User: The target is a phage protein, possibly a single domain of it: MTHEAILNQLGYTPNEALSLQLARIEDNTQGYEKIIKHILDLHEALKTDESYVAMSNSNDYFKIKIDATGEISASDAMEKINHFADKYKVNLQKVEGKPTYYILGFAA

The starting design is a 66-residue minibinder: MTPDEKINAVKKEAKTGAKTRAKVAQIRMDNLEEIVRLLVKKYGPEKAAEILEDFLDTVIDIANRQ

Computed backbone of the complex, before any changes:
């Protein structure tokens, strides 16, 4: 997939700065090519829980944010995230005190 | 209104478009100091800082995305 297509699917309006940011995430994510489509599928699945995948504002990873307004939607998002990580062997880093995970990359 | 409810309301207003964006900007200017003060009072300064960092991170995501 092109950077433009990935950025569009994540809800961005593509530009040079965002493409460079995506390139850094690609370089920093172990096994990026193996998991990028699954990351985008996770993003689409999280929309029903008002949650999303985005490029981190703090480091060169994708992040997953649980932004659900209710406990049921937050639990549903958590289940989808755990299932994604288990199924595709993706290492996640939970951000302490925040409803956020960084996607570190393919673990196995 | 609790501090958490104020933060969620601002997030919701930011997501609903341009007409609401002017109101969100005004809410930020009028209420930011009060929200910080209430969060520090309720949770203490360390937890309040974590909540505010997450709030800012979410607002940045909204500004950069649909």
């Amino acid at each position: 997939m092109t950077h433009e297509a990935i950025l569009n699917q994540l809800g961005y309006t593509p530009n040079e700065a965002l493409s460079l940011q995506l390139a850094r995430i690609e370089d920093n994510t172990q096994g990026y090519e193996k998991i990028i489509k699954h990351i985008l599928d996770l993003h689409e699945a999280l929309k029903t829980d008002e949650s999303y995948v985005a490029m981190s504002n703090s480091n060169d990873y994708f992040k997953i944010k649980i932004d659900a307004t209710g406990e049921i939607s937050a639990s549903d998002a958590m289940e989808k995230i755990n299932h994604f990580a288990d199924k595709y062997k993706v290492n996640l880093q939970k951000v302490e005190g925040k409803p956020t995970y960084y996607i570190l990359g393919f673990a196995a | 209104m609790t501090p958490d409810e104020k933060i969620n309301a601002v997030k919701k207003e930011a997501k609903t478009g341009a007409k609401t964006r002017a109101k969100v900007a005004q809410i930020r200017m009028d209420n930011l100091e009060e929200i910080v003060r209430l969060l520090v009072k309720k949770y203490g300064p360390e937890k309040a800082a974590e909540i505010l960092e997450d709030f800012l991170d979410t607002v940045i995501d909204i500004a950069n995305r649909q």

What does the site look like?

Model: The binder's third helix lies across the target's strands and loops. Binder E53, D54, D57 and D61 form salt bridges with a patch made of target K63, K65 and K98. Further along, binder N64, R65 and Q66 meet target L10, G11, Y12 and Y52. From the first helix, binder K11 and K15 pair with target D67. All structures and outcomes here are computed, not measured.

User: What does T20D+D54A+R65E do?

Model: It is expected to reduce affinity. D54A removes a salt bridge to target K65, and R65E reverses the charge of a residue resting on target G11, Y12 and Y52. Binder T20, in a loop, has no stable contact. The variant cannot be placed reliably, so its new contacts are unknown.

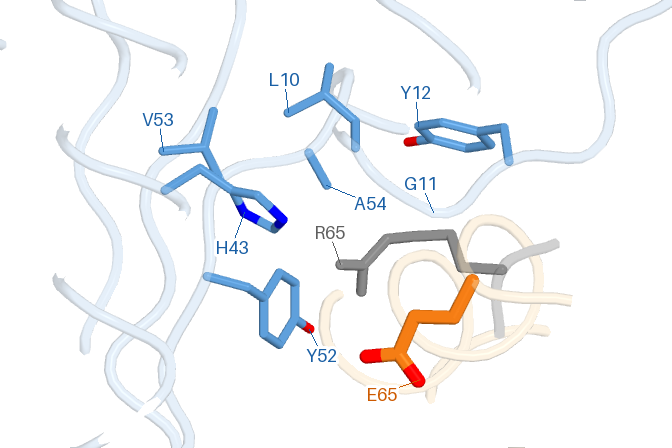
R65E is overlaid on the earlier pose near target G11, Y12 and Y52, with the old side chain gray, the new one orange and target residues blue. Dashes in these pictures mark polar contacts in a single prediction; the discussion ignores those that don't recur across predictions.

User: And K47R+D57A?

Model: Predicted binding is reduced. Binder K47 only grazes target G97, and arginine keeps its charge. Binder D57 bridges target K63 and K65 and hydrogen-bonds to target N57, so losing its carboxylate is the likelier cause, though the new pose is uncertain.

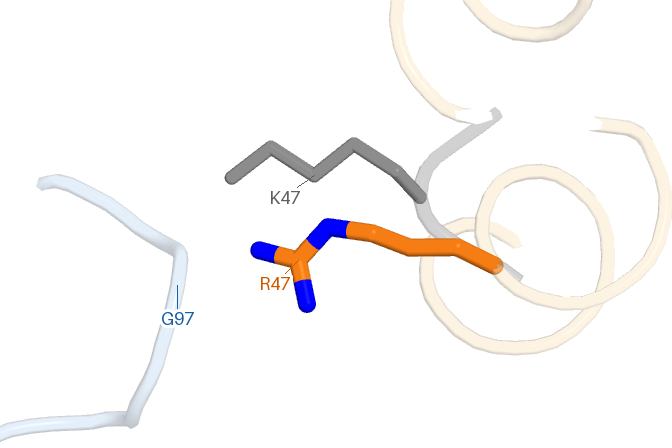
K47R is overlaid on the earlier pose beside target G97.

User: How about M29Q+Q66V?

Model: Predicted binding is essentially unchanged, and the swaps are not kept. Binder M29, in the second helix, has no lasting target contact. Binder Q66 bonds to target G11 backbone to backbone, which valine could also do, although no dependable pose confirms it.

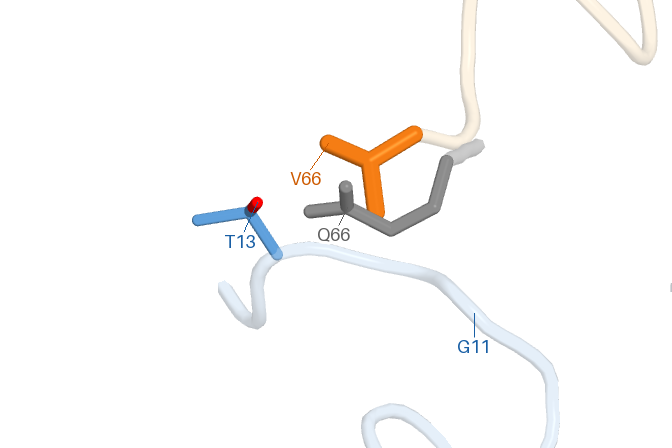
Q66V is shown with target G11 and T13.

User: What happens with D54G+D57Y+R65M?

Model: Affinity is expected to fall. The acids facing target K63 and K65 at binder positions 54 and 57 disappear, and methionine cannot reproduce arginine's hydrogen bond to the backbone of target L10. Glycine may also loosen the helix. With the pose unresolved, these causes remain inferences.

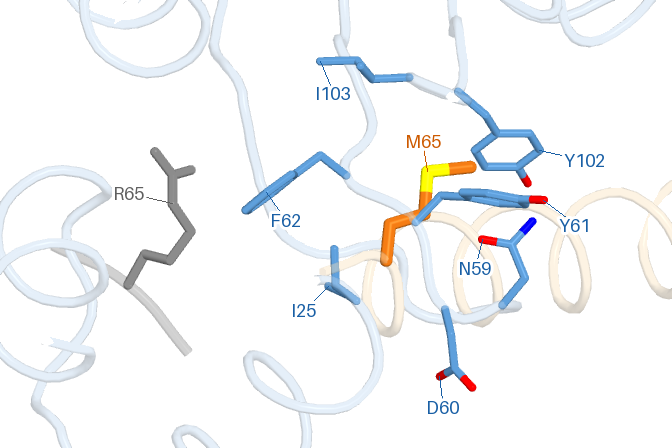
R65M is superimposed on the earlier pose, with target I25, Y61, F62 and Y102 among the residues drawn.

User: What about K11Q+D57W+D61W?

Model: This variant is expected to reduce affinity. Binder D61 normally hydrogen-bonds to target Y52 and N57 and pairs with target K63. Tryptophans at binder 57 and 61 probably suit this polar patch poorly, while K11Q gives up the charge facing target D67. No clear placement emerges.

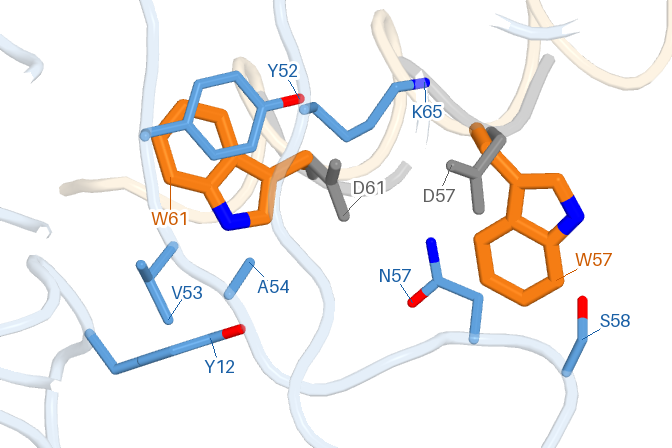
D61W and D57W are overlaid on the earlier pose with target Y12, Y52, N57 and K65.

User: And K11I+D61N+R65V?

Model: Modelled binding is reduced. The swaps neutralize the partners of target D67 and K63 and shorten the side chain lying against target Y12 and Y52. Valine is also a poor helix former. The pose is uncertain, and no single swap can be blamed.

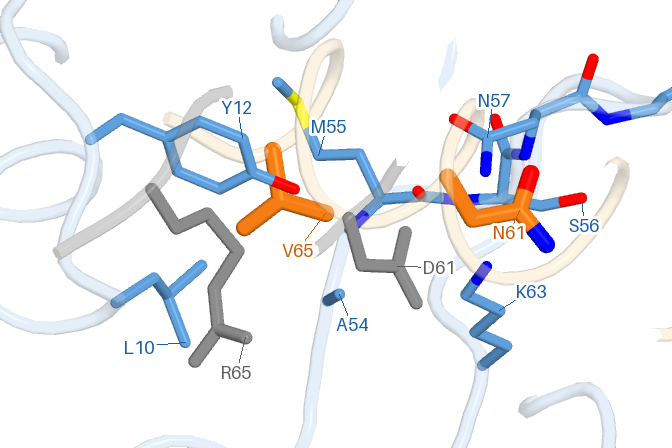
D61N and R65V are laid onto the earlier pose with target L10, Y12, N57 and K63.

User: What does K47G+D54A give?

Model: It reduces predicted binding. Alanine cannot replace binder D54's salt bridge to target K65, and offers less to rest against target K98. Binder K47 hardly reaches the target, but glycine there could destabilize the third helix. Without a trustworthy pose, either explanation remains open.

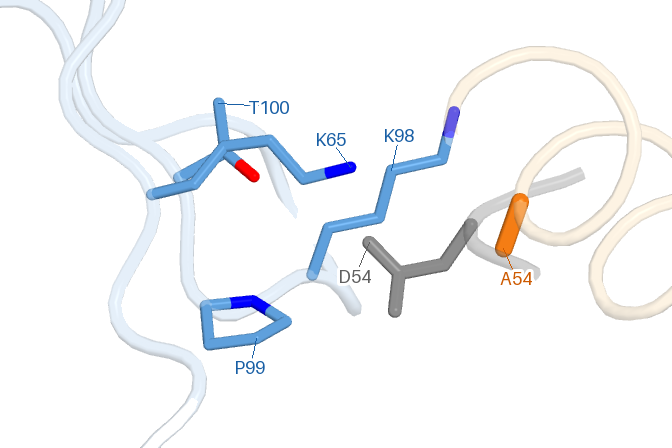
D54A is shown with target K65, K98, P99 and T100.

User: How does D61I+R65L fare?

Model: The pair is expected to reduce affinity. Both new side chains are hydrophobic, and neither can supply the old hydrogen bonds to target Y52, N57 and L10. Aliphatic packing apparently does not compensate, though the new contacts are unresolved.

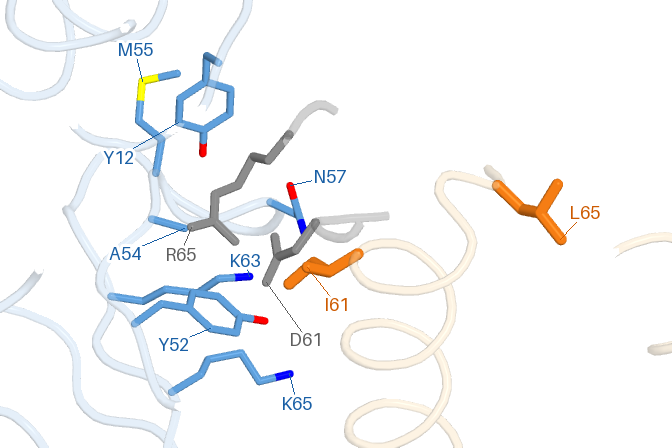
R65L and D61I are overlaid on the earlier pose with target Y12, Y52, N57 and K63.

User: And D61N+Q66N?

Model: Predicted binding is reduced. Asparagine keeps binder D61's size and some hydrogen bonding, but lacks the charge that pairs with target K63. Since binder Q66 holds target G11 through its backbone, that lost charge is the likelier cause. The variant has no reliable pose to check this against.

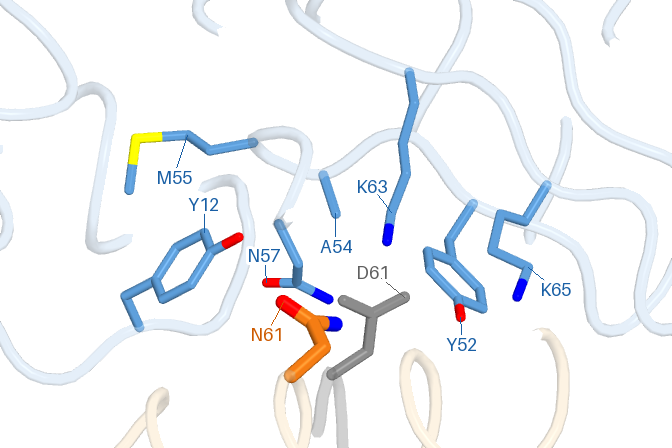
D61N is superimposed on the earlier pose near target Y52, N57 and K63.

User: What about D57M+R65N?

Model: Expected affinity drops. Methionine offers target K63 and K65 no counter-charge, and asparagine has less reach than arginine across target G11, Y12 and Y52. Either loss could matter, and where this variant sits is unclear.

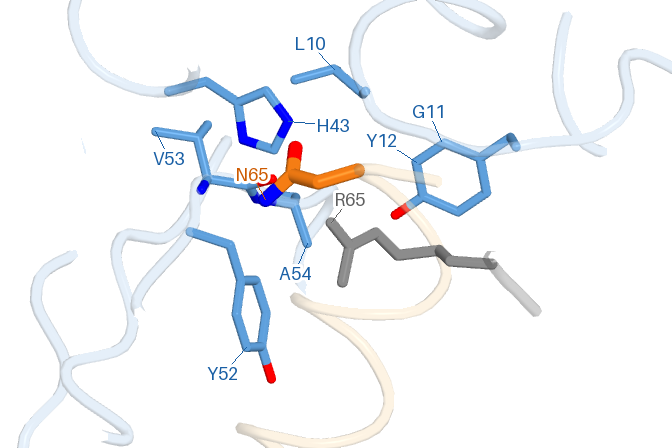
R65N is laid onto the earlier pose near target L10, G11, Y12 and Y52.

User: And K11N+D54N+D61W?

Model: Computed binding is reduced, so the starting sequence remains the working design. The replaced residues form salt bridges with target D67, K65 and K63, respectively, and their replacements are all neutral. Poorer charge pairing is a plausible reason, although the pose is unsettled.

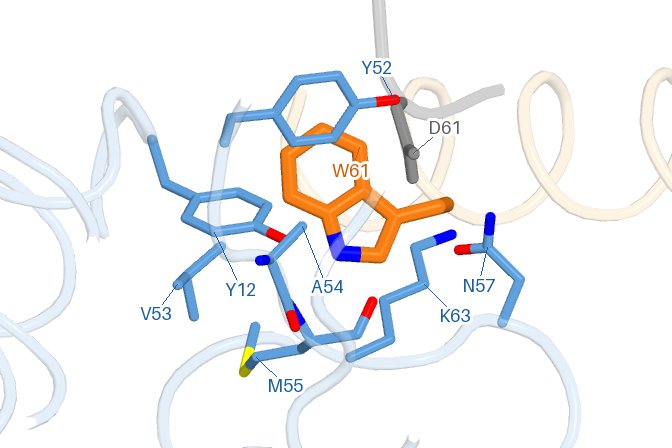
D61W is overlaid on the earlier pose with target Y12, Y52, N57 and K63.

User: What does K23E+R65W do?

Model: It is expected to enhance affinity, and this variant becomes the working design. Binder W65 loses arginine's hydrogen bond to target L10 but still lies against target G11, Y12 and Y52. A broad aromatic ring plausibly suits that surface of glycine and tyrosines. Elsewhere, binder K11 gains packing against target D67 and T69, and binder K12 against target T69. Binder position 23, in the second helix, has no stable contact before or after, so tryptophan is the likelier contributor, though it is not tested alone.

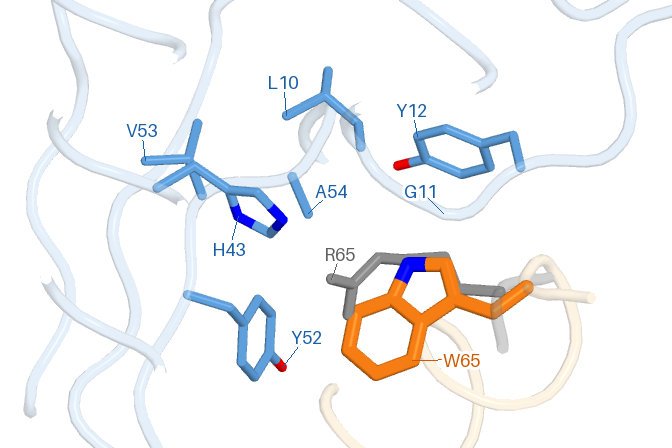
R65W is shown with target L10, G11, Y12 and Y52.

User: How about K15Y+W65N?

Model: Predicted binding is sharply reduced against the new working design. Asparagine removes the ring covering target G11, Y12 and Y52. Binder K15, which here pairs with target E50 and bonds to the backbone of target D67, loses its charge. Both may contribute, but the variant has no dependable pose.

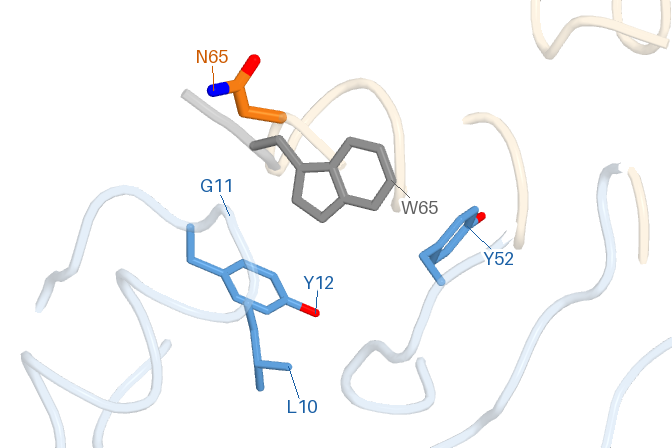
W65N is shown with target L10, G11, Y12 and Y52.

User: And N8E+W65E?

Model: This is expected to reduce affinity greatly. Binder N8, in the first helix, only brushes target A68 and T69. The larger change is probably trading tryptophan for a charged, smaller side chain beside target Y12 and Y52, although the new arrangement is uncertain.

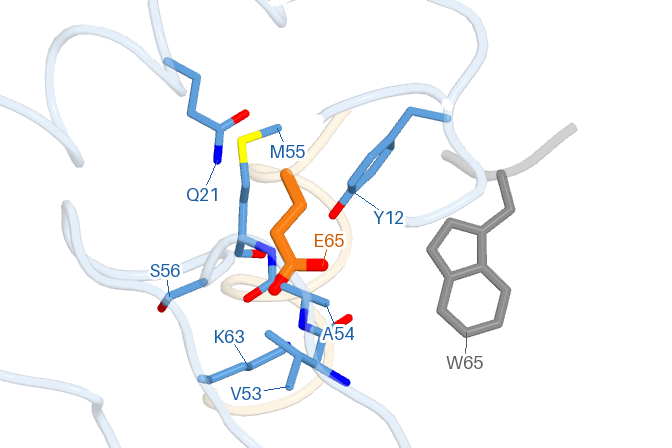
W65E is overlaid on the earlier pose with target Y12, A54, M55 and K63.

User: What happens with K15N+D57T+W65K?

Model: Modelled binding falls steeply. The binder loses charges that pair with target E50, K63 and K65, along with the ring against target Y12 and Y52. Lysine is long but has no flat face to offer those tyrosines. The pose is unresolved, and the effects cannot be separated.

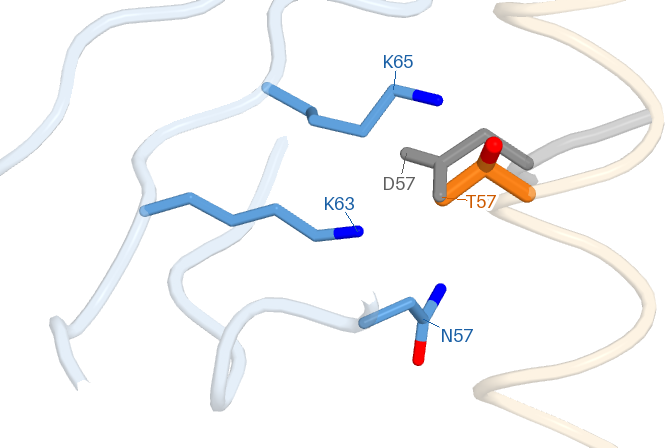
D57T is laid onto the earlier pose with target N57, K63 and K65.

User: What about K19S+L39A+T58D?

Model: Predicted binding is reduced. Binder T58, in the third helix, hydrogen-bonds to target K65. Aspartate turns that into a salt bridge but sits near the like charge of target D67, and binder D54 loses its backbone hydrogen bond to target K65 and its packing against target P99. Repulsion may outweigh the new pairing. Binder positions 19 and 39 make no lasting target contact either way, though L39A could weaken the binder's own fold.

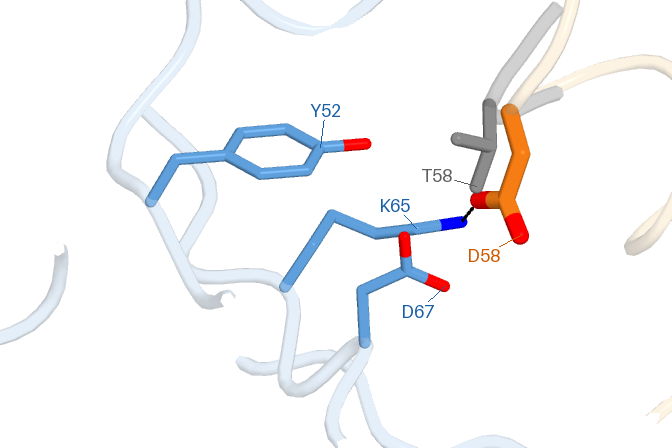
T58D is shown with target Y52, K65 and D67.

User: And D61I+W65D?

Model: A large reduction in affinity is expected. Isoleucine cannot make binder D61's polar links to target Y52, N57 and K63, and aspartate offers little of tryptophan's packing surface. Both old residues touch target Y52, so that part of the interface probably suffers, though no reliable pose shows how.

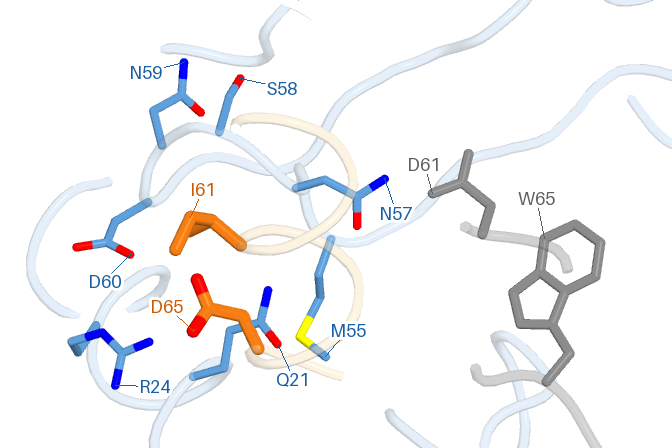
D61I and W65D are superimposed on the earlier pose with target Q21, R24, M55 and N57.

User: What does D4E+R28A+L56F do?

Model: It is expected to enhance affinity greatly, and all three swaps join the working design. Binder R28, in the second helix, gives up a salt bridge to target D67, and none of the new residues touches the target consistently. Binder Q66 gains a backbone hydrogen bond to target T13, while binder K11 and K12 lose packing against target T69, and binder K15 against target E50. These contacts do not explain so large a gain. Altered packing within the binder is possible, but unproven.

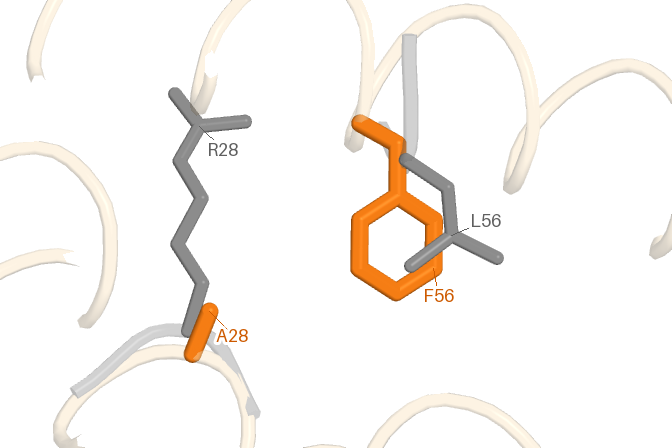
R28A and L56F are shown with the old binder laid onto the new pose and no target residue near enough to draw.

User: Which design is best overall?

Model: The one carrying D4E+K23E+R28A+L56F+R65W, which has a confidently modelled interface and much better predicted binding than the start. Its sequence is: MTPEEKINAVKKEAKTGAKTRAEVAQIAMDNLEEIVRLLVKKYGPEKAAEILEDFFDTVIDIANWQ

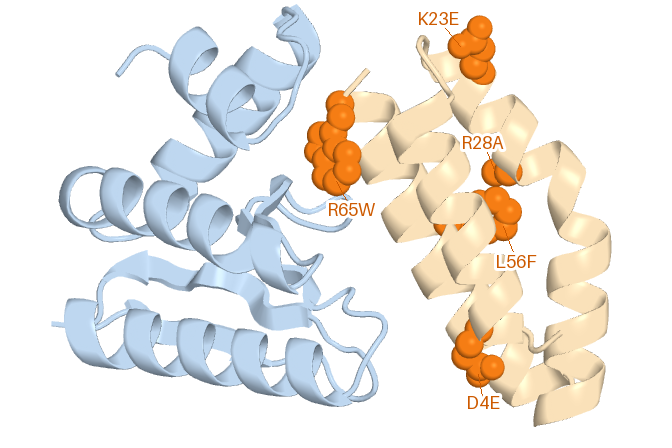
The whole final complex is shown with the target pale blue, the binder pale orange and side chains that differ from the start as orange spheres.

User: What does this target want from a binder?

Model: The predictions favor a helix with an acidic face and an aromatic residue near its end. Binder E53 pairs with target K98, D54 with target K65, D57 with target K63 and K65, and D61 with target K63. Binder D57 and D61 also hydrogen-bond to target N57, where binder I60 packs. Binder W65 covers target G11, Y12 and Y52, while binder N64 rests on target Y12 and backbone hydrogen bonds tie the binder's end to target T13. On the first helix, binder K11 and K15 supply positive charge for target D67.

Because the swaps come in groups, preferences at single positions are inferences. Still, every variant that removes binder D54, D57 or D61 has reduced predicted binding, even with asparagine as the replacement. The predictions also favor neutral threonine at binder 58 over an acid close to target D67. At binder 65 they favor tryptophan, and argue against acids, asparagine, lysine and aliphatic side chains.